# Mutating a minibinder against the DprA winged helix domain

The binder covered a mostly helical surface on the winged helix domain of bacterial DprA, where exposed phenylalanines and a valine lay among polar and charged side chains. All structures and binding effects described here were inferred by computation, not observed.

Target sequence: MLREFKIQKSKVKSESQKFANLSKDEMRIVRVLENESLQFDEIVRKLKIDSAKLGTILSFMEVKGLLKNSGGSYSLSN

Starting binder, 87 residues: NNERRERKRRILLIKLEGLYEAVEEIYREAKRKGKDTKDAEDLLDMLEYALRVVQRPKLSEEKLRELIRFKTNAVAYARKLFEKANQ

Folding the sequences together gives this model.
């Protein structure tokens, strides 16, 4: 029982950080990546977002574990 | 192909600037919580150096590839710092 509670508490904290309090732009990025991987410039074109602003947001999302980058293509993390 | 390389360099600069801002936030969060900030400080120093290098005129292909590899590793390290800060 205590082991299960500890695991659940830790798991809840991780999940609440993953998608909690996404900004509007973060949510737009998640939506365009739901079913595909996109390169930086492709995301810029799809969202019509300032490149510098996008770079900041993507870097934060990568560091938070929300995105991964493989070969220059962004996709949602598991 | 010089055009494509310069575009890659500009995109890398943007990504490195964004990563620097993300690590600054990790630093501030760790400091606010009274946690050790040394690793975040060290990563910020490495990112400052990388930002200077990526902005050099006539950046070689070899150096550009090195900076891209560095950015990949720096993201992985920053994720570990972020996870530590939220424990």
């Amino acid at each position: 029982m205590l082991r299960e509670f500890k695991i659940q508490k830790s798991k809840v904290k991780s999940e609440s950080q993953k998608f909690a309090n996404l900004s509007k732009d973060e949510m737009r990025i998640v939506r365009v990546l739901e079913n595909e991987s996109l390169q930086f410039d492709e995301i810029v074109r799809k969202l019509k977002i300032d490149s510098a602003k996008l770079g900041t947001i993507l870097s934060f999302m990568e560091v938070k574990g929300l995105l991964k980058n493989s070969g220059g293509s962004y996709s949602l993390s598991n | 192909n010089n055009e494509r390389r310069e575009r890659k360099r500009r995109i890398l600069l943007i990504k490195l600037e964004g990563l620097y801002e993300a690590v600054e936030e990790i630093y501030r969060e760790a400091k606010r919580k009274g946690k050790d900030t040394k690793d975040a400080e060290d990563l910020l120093d490495m990112l400052e150096y990388a930002l200077r290098v990526v902005q050099r005129p006539k950046l070689s292909e070899e150096k550009l590839r090195e900076l891209i590899r560095f950015k990949t590793n720096a993201v992985a390290y920053a994720r570990k710092l972020f996870e530590k800060a939220n424990q």

The binder's first helix ran from the target's Phe40 and Asp41 to its Ser59 and Phe60, while the third helix lay against target residues Glu62 to Gly65. All mutations were in the binder, and each mutant was built on and compared with the best design so far.

## The two contacting helices

The first mutant had methionine in place of Ile11 and threonine in place of both Leu19 and Val75, which had touched the target's Phe40, Ser59 and Glu62, respectively. Computed binding went down sharply. Thr19 lacked the backbone hydrogen bond to Ser59, the binder's Arg7 lost its salt bridge, and its Ile14 changed partners, suggesting that the first helix had shifted.

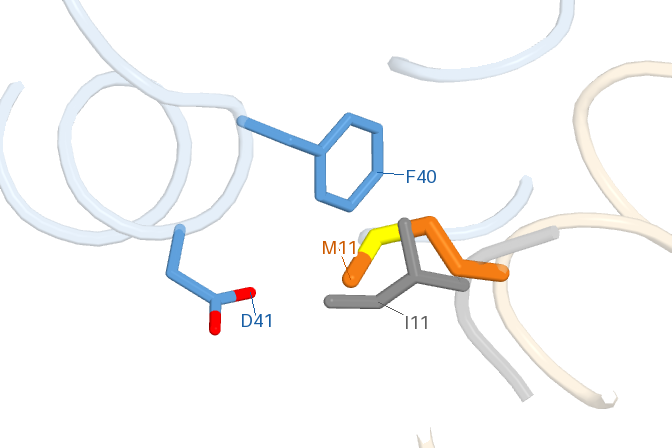
Methionine (orange) in place of Ile11 (gray), with the target's Phe40 and Asp41 (blue). These views use one predicted model apiece and draw its polar contacts as dashes; the discussion ignores those that don't recur across predictions.

Next came lysine in place of Arg7, which paired with the target's Asp41, and glutamate in place of Gln87, which had no lasting contact. Predicted binding was essentially unchanged. Lysine kept the positive charge and the salt bridge.

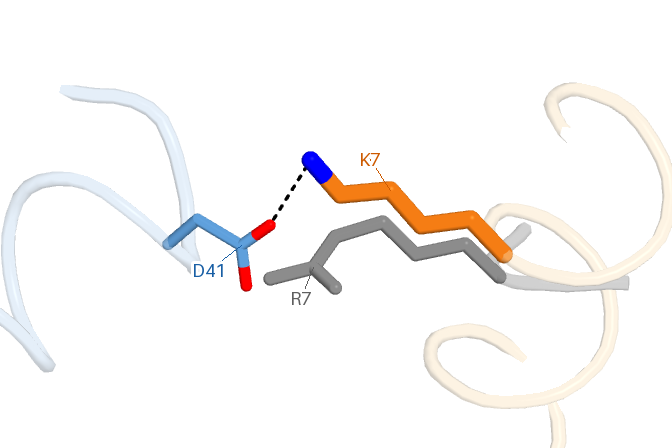
Lysine in place of Arg7, with the target's Asp41.

On the third helix, arginine went in place of Lys71, which formed a salt bridge with the target's Glu62, and isoleucine in place of Ala78, which rested on the target's Val63. This mutant was predicted to bind much worse. Both contacts survived, but the binder's Phe82 left Val63, perhaps displaced by the bulkier Ile78.

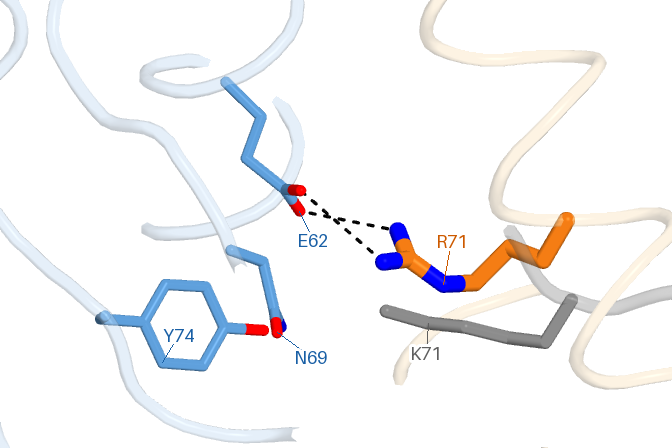
Arginine in place of Lys71, with the target's Glu62, Asn69 and Tyr74.

Serine in place of Ala22, which met the target's Phe60, was paired with isoleucine in place of Phe82, which covered the target's Val63 and Lys64. Computed binding dropped steeply, and the binder could not be placed reliably. Added polarity and the loss of an aromatic ring may each have weakened the hydrophobic contact.

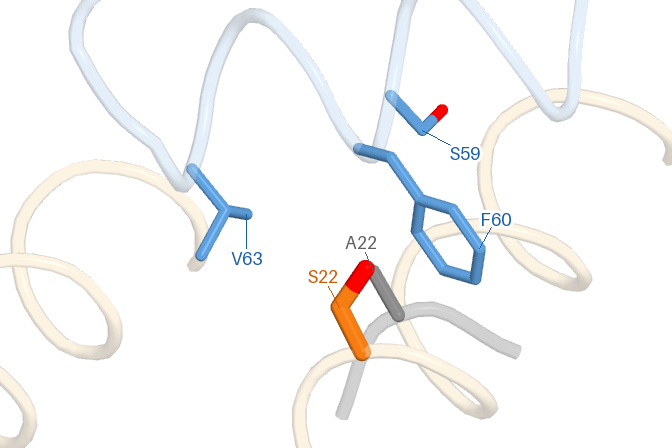
Serine in place of Ala22, with the target's Ser59, Phe60 and Val63.

Another mutant carried phenylalanine in place of Ile14, which lay against the target's Phe40 and Ser51, and tyrosine in place of Lys71, the partner of the target's Glu62. It was predicted to bind worse. Tyr71 traded the salt bridge for hydrogen bonds to Ser59 and Glu62, while Phe14 left Phe40 for Ala52. The binder's Lys15 and Glu21 also lost contacts, so the rings may have unsettled the fit.

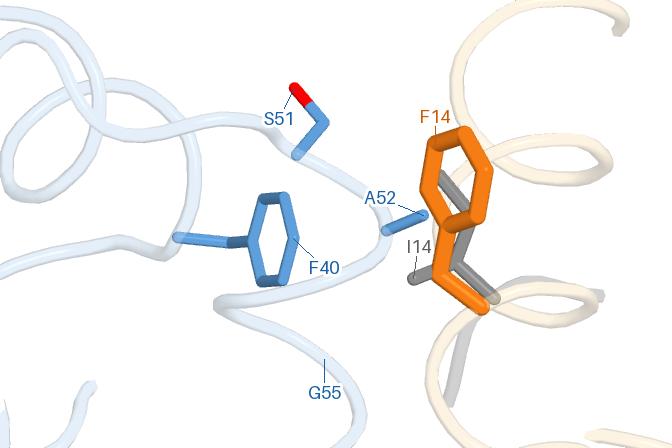
Phenylalanine in place of Ile14, with the target's Phe40, Ser51, Ala52 and Gly55.

## Around the target's Phe60 and Val63

Valine went in place of both Ala22, beside the target's Phe60, and Ile26, which grazed its Val63, along with asparagine in place of Arg79, which lay over its Val63 and Gly65. The combination was predicted to diminish binding greatly. Val22 added contacts with Ser59 and Val63, and Asn79 hydrogen-bonded to the Val63 backbone. The shorter side chains at 26 and 79 no longer reached Val63 and Gly65, respectively, which may have contributed.

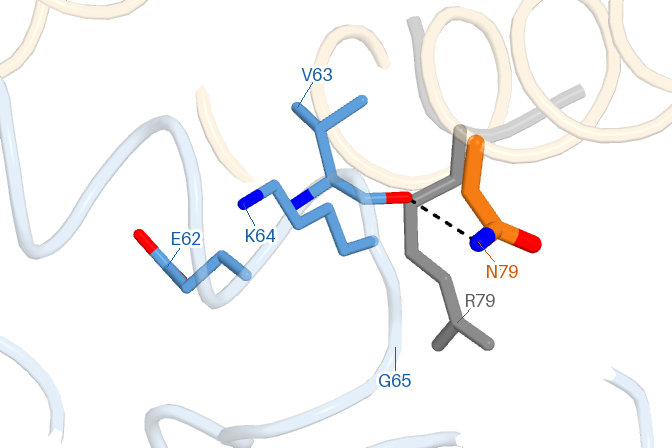
Asparagine in place of Arg79, with the target's Glu62, Val63, Lys64 and Gly65.

Valine in place of Ala22 recurred with histidine in place of Ile14 and valine in place of Ala78. The old residues had touched the target's Phe60, its Phe40 and Ser51, and its Val63, respectively. Computed binding fell a long way, leaving no trustworthy model of the complex. A polar ring at 14 or crowding at 78 could have been responsible.

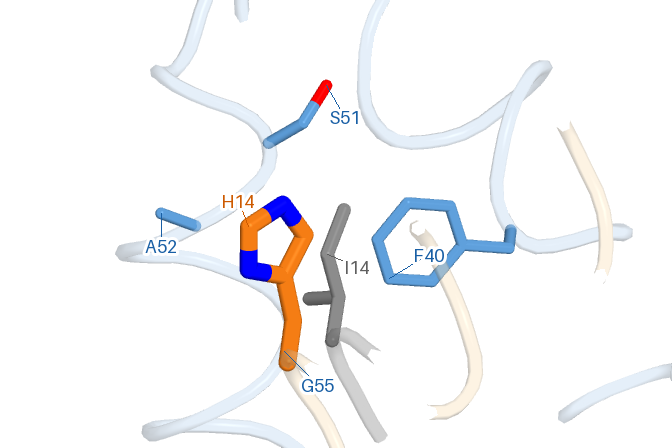
Histidine in place of Ile14, with the target's Phe40, Ser51, Ala52 and Gly55.

Valine in place of Ala22, next to the target's Phe60, was then combined with asparagine in place of Glu21, which hydrogen-bonded to the target's Thr56, and arginine in place of the noncontacting Lys31. Computed binding went up, and this became the best design so far, with all three mutations carried forward. Asn21 kept the hydrogen bond and Val22 spanned Ser59, Phe60 and Val63, although the binder's Lys15 lost its backbone bond to Ser59 and its Arg79 left Gly65. Fuller hydrophobic packing plausibly helped, but Val22 had also appeared in mutants predicted to bind much worse and could not take sole credit.

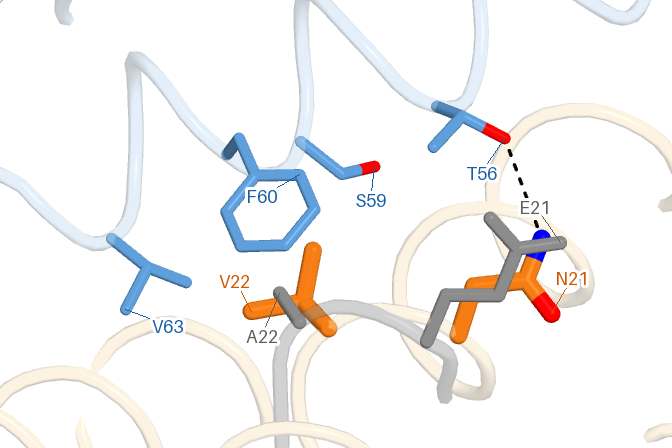
Valine in place of Ala22 and asparagine in place of Glu21, with the target's Thr56, Ser59, Phe60 and Val63.

## The target's Glu62 and the central contacts

Tyrosine in place of Lys71, which paired with the target's Glu62, came with valine in place of Arg79, which touched the target's Val63. The mutant was predicted to bind far worse, and its position on the target was uncertain. Losing the salt bridge may have mattered, as may valine's modest helix propensity.

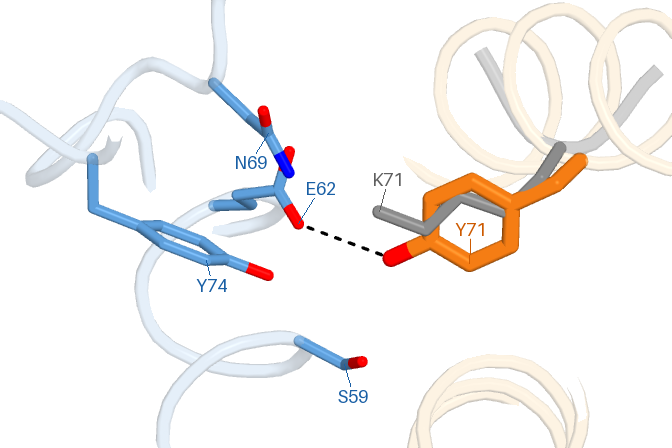
Tyrosine in place of Lys71, with the target's Ser59, Glu62, Asn69 and Tyr74.

The next mutant had glutamine in place of Lys15, which lay against the target's Phe40 and Tyr74, phenylalanine in place of Ile26, near its Val63, and isoleucine in place of Lys71, opposite its Glu62. Computed binding went down. Phe26 reached Phe60 and Val63, and Gln15 hydrogen-bonded to Tyr74, but the Phe40 contact at 15 and the salt bridge at 71 disappeared, probably outweighing those gains.

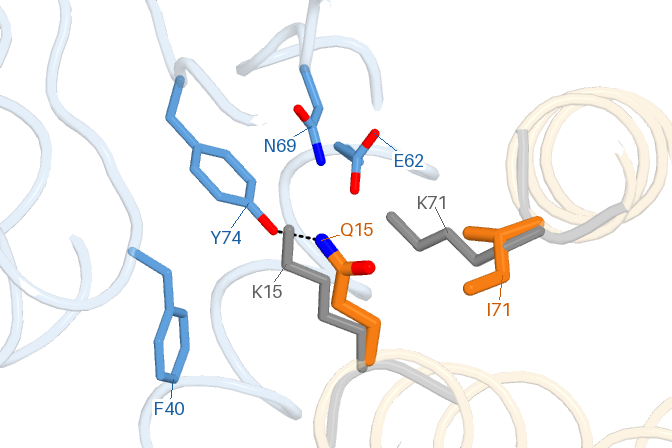
Glutamine in place of Lys15 and isoleucine in place of Lys71, with the target's Phe40, Glu62, Asn69 and Tyr74.

Valine in place of Arg7, the partner of the target's Asp41, accompanied methionine in place of Leu19, which had a backbone hydrogen bond with the target's Ser59. Computed binding held level. Met19 kept that bond and nestled against Ser59 and Val63, while Val7 only brushed Asp41. Either the salt bridge mattered little or the new packing offset its loss.

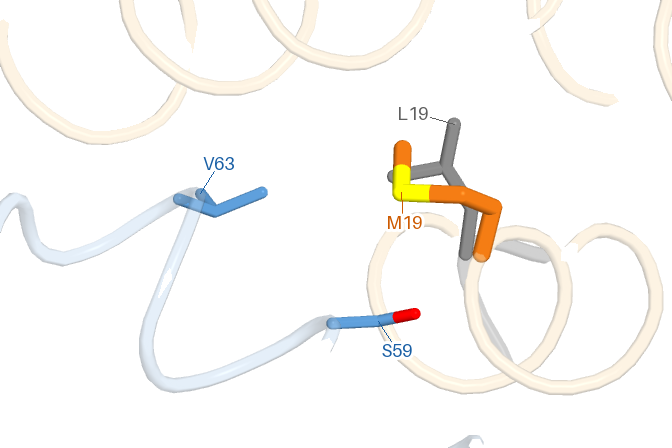
Methionine in place of Leu19, with the target's Ser59 and Val63.

Isoleucine in place of Leu19, proline in place of Val22 and aspartate in place of Glu25 altered a stretch facing the target's Ser59, Phe60 and Val63. They were predicted to diminish binding severely, and no dependable binding mode emerged. Proline, which cannot donate a backbone hydrogen bond, likely disrupted the helix.

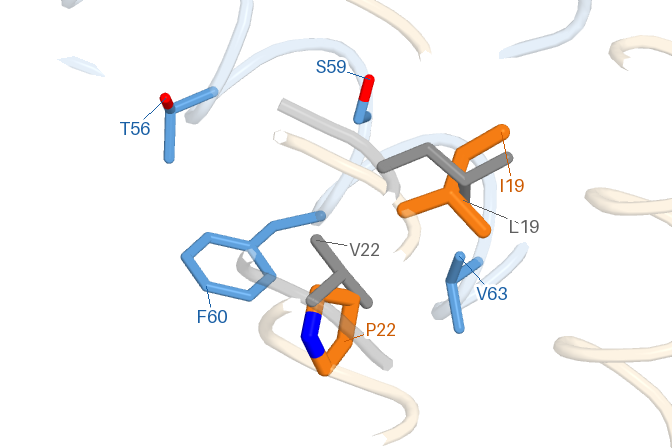
Proline in place of Val22 and isoleucine in place of Leu19, with the target's Thr56, Ser59, Phe60 and Val63.

## The target's Phe40 and its neighbours

Glutamate in place of Ile14 and arginine in place of Lys15 changed residues that both touched the target's Phe40, and also its Ser51 and Tyr74, respectively. This mutant was predicted to bind worse, despite new hydrogen bonds to Ser51, Ser59 and Tyr74. Stripping water from a charged glutamate beside Phe40 may have cost more than those bonds returned.

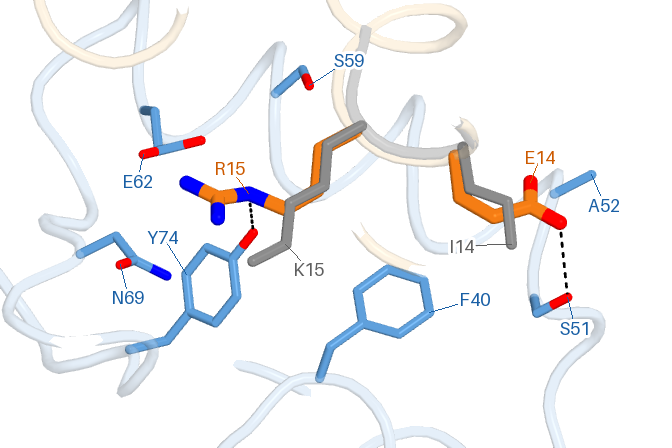
Glutamate in place of Ile14 and arginine in place of Lys15, with the target's Phe40, Ser51, Ser59 and Tyr74 among the residues drawn.

Valine in place of Ile11, against the target's Phe40, and alanine in place of Val75, against its Glu62, both trimmed side chains. Computed binding went down substantially. Val11 still met Phe40, but Ala75 only skimmed Glu62 and Val63, suggesting an underfilled interface.

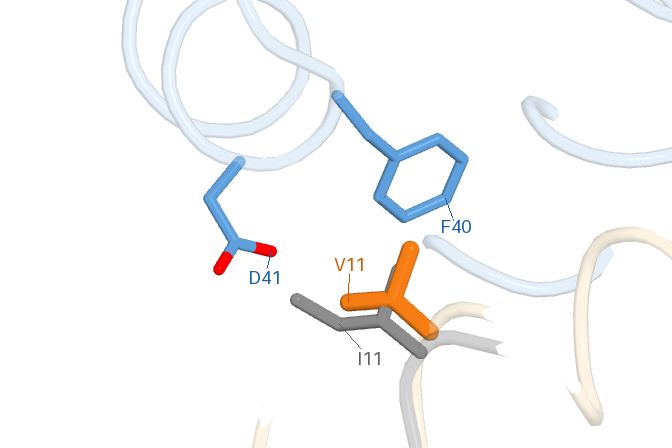
Valine in place of Ile11, with the target's Phe40 and Asp41.

Asparagine went in place of Gly18, which sat close to the target's Gly55, Thr56 and Ser59, with histidine in place of Lys71 and methionine in place of Val75, both at the target's Glu62. Predicted binding fell heavily, and the model could not seat the binder with confidence. There may have been no room for a side chain at 18, though the other mutations could also have been responsible.

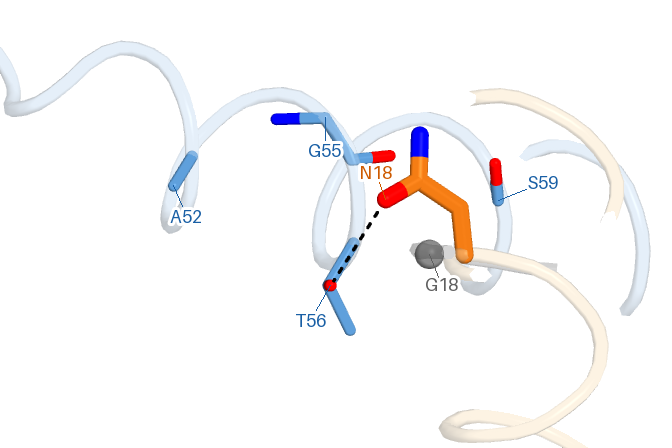
Asparagine in place of Gly18, with the target's Ala52, Gly55, Thr56 and Ser59.

Leucine in place of Lys15, which touched the target's Phe40 and Tyr74, was paired with alanine in place of the binder's noncontacting Glu61. The pair was predicted to boost binding and was kept in the new best design so far. Leu15 left Tyr74, stayed on Phe40 and regained the backbone hydrogen bond to Ser59. An uncharged side chain probably suited the aromatic ring, though Ala61 might have helped by favoring the helix.

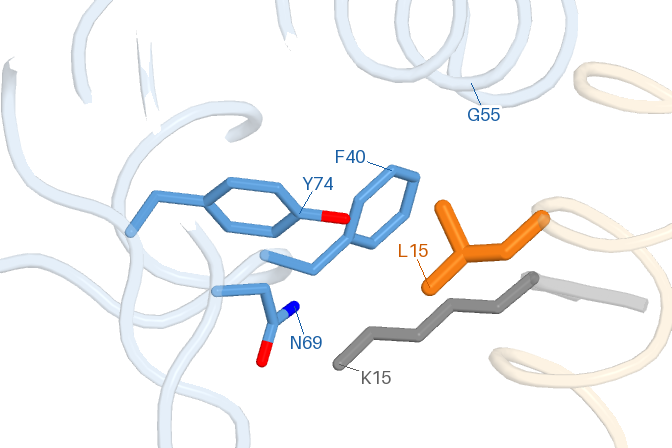
Leucine in place of Lys15, with the target's Phe40, Gly55, Asn69 and Tyr74.

Threonine went in place of Leu15, at the target's Phe40 and Ser59, methionine in place of Ile26, near its Val63, and histidine in place of Arg79, which again touched its Val63 and Gly65. Computed binding stayed about the same, so these were not kept. Thr15 and Met26 preserved the old contacts, while His79 left Gly65 but hydrogen-bonded to the Val63 backbone, perhaps an even exchange.

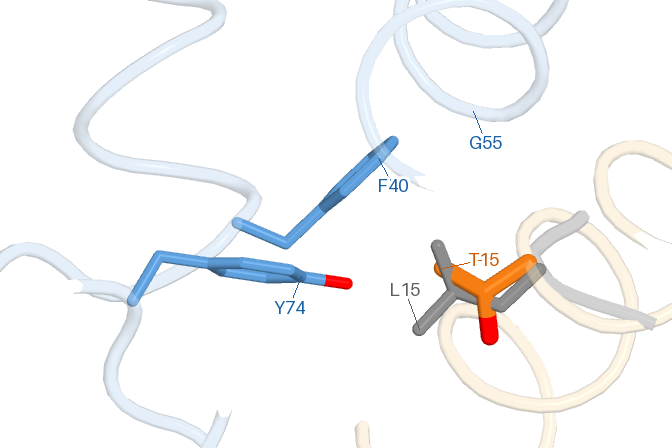
Threonine in place of Leu15, with the target's Phe40, Gly55 and Tyr74.

## The interface as a whole

The best design overall carried Leu15, Asn21, Val22, Arg31 and Ala61. It was predicted to bind far better than the starting binder, with a confidently modelled interface.

Final binder: NNERRERKRRILLILLEGLYNVVEEIYREARRKGKDTKDAEDLLDMLEYALRVVQRPKLSAEKLRELIRFKTNAVAYARKLFEKANQ

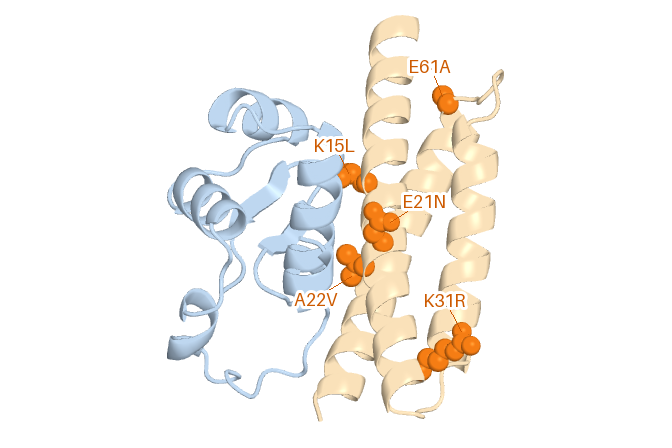
The final complex, with the target in pale blue, the binder in pale orange and side chains differing from the start as orange spheres.

Because mutations came in groups, preferences at single positions remained tentative. Around the target's Phe40, the predictions favored isoleucine at binder positions 11 and 14, with leucine or threonine at 15. Along its Thr56, Ser59 and Phe60, they favored glycine at 18, leucine or methionine at 19, a hydrogen-bonding residue at 21 and valine at 22. Against its Glu62 and Val63, they favored Lys71, Val75, a small Ala78, arginine or histidine at 79, and an aromatic Phe82. Position 7, opposite the target's Asp41, was more forgiving.

The predictions disfavored mutants with rings or charge at 14, proline or serine at 22, extra bulk at 18 or 78, or any tested replacement of Lys71 or Val75. New hydrogen bonds alone were a poor guide to better computed binding, which appeared to depend more on closely fitted hydrophobic side chains.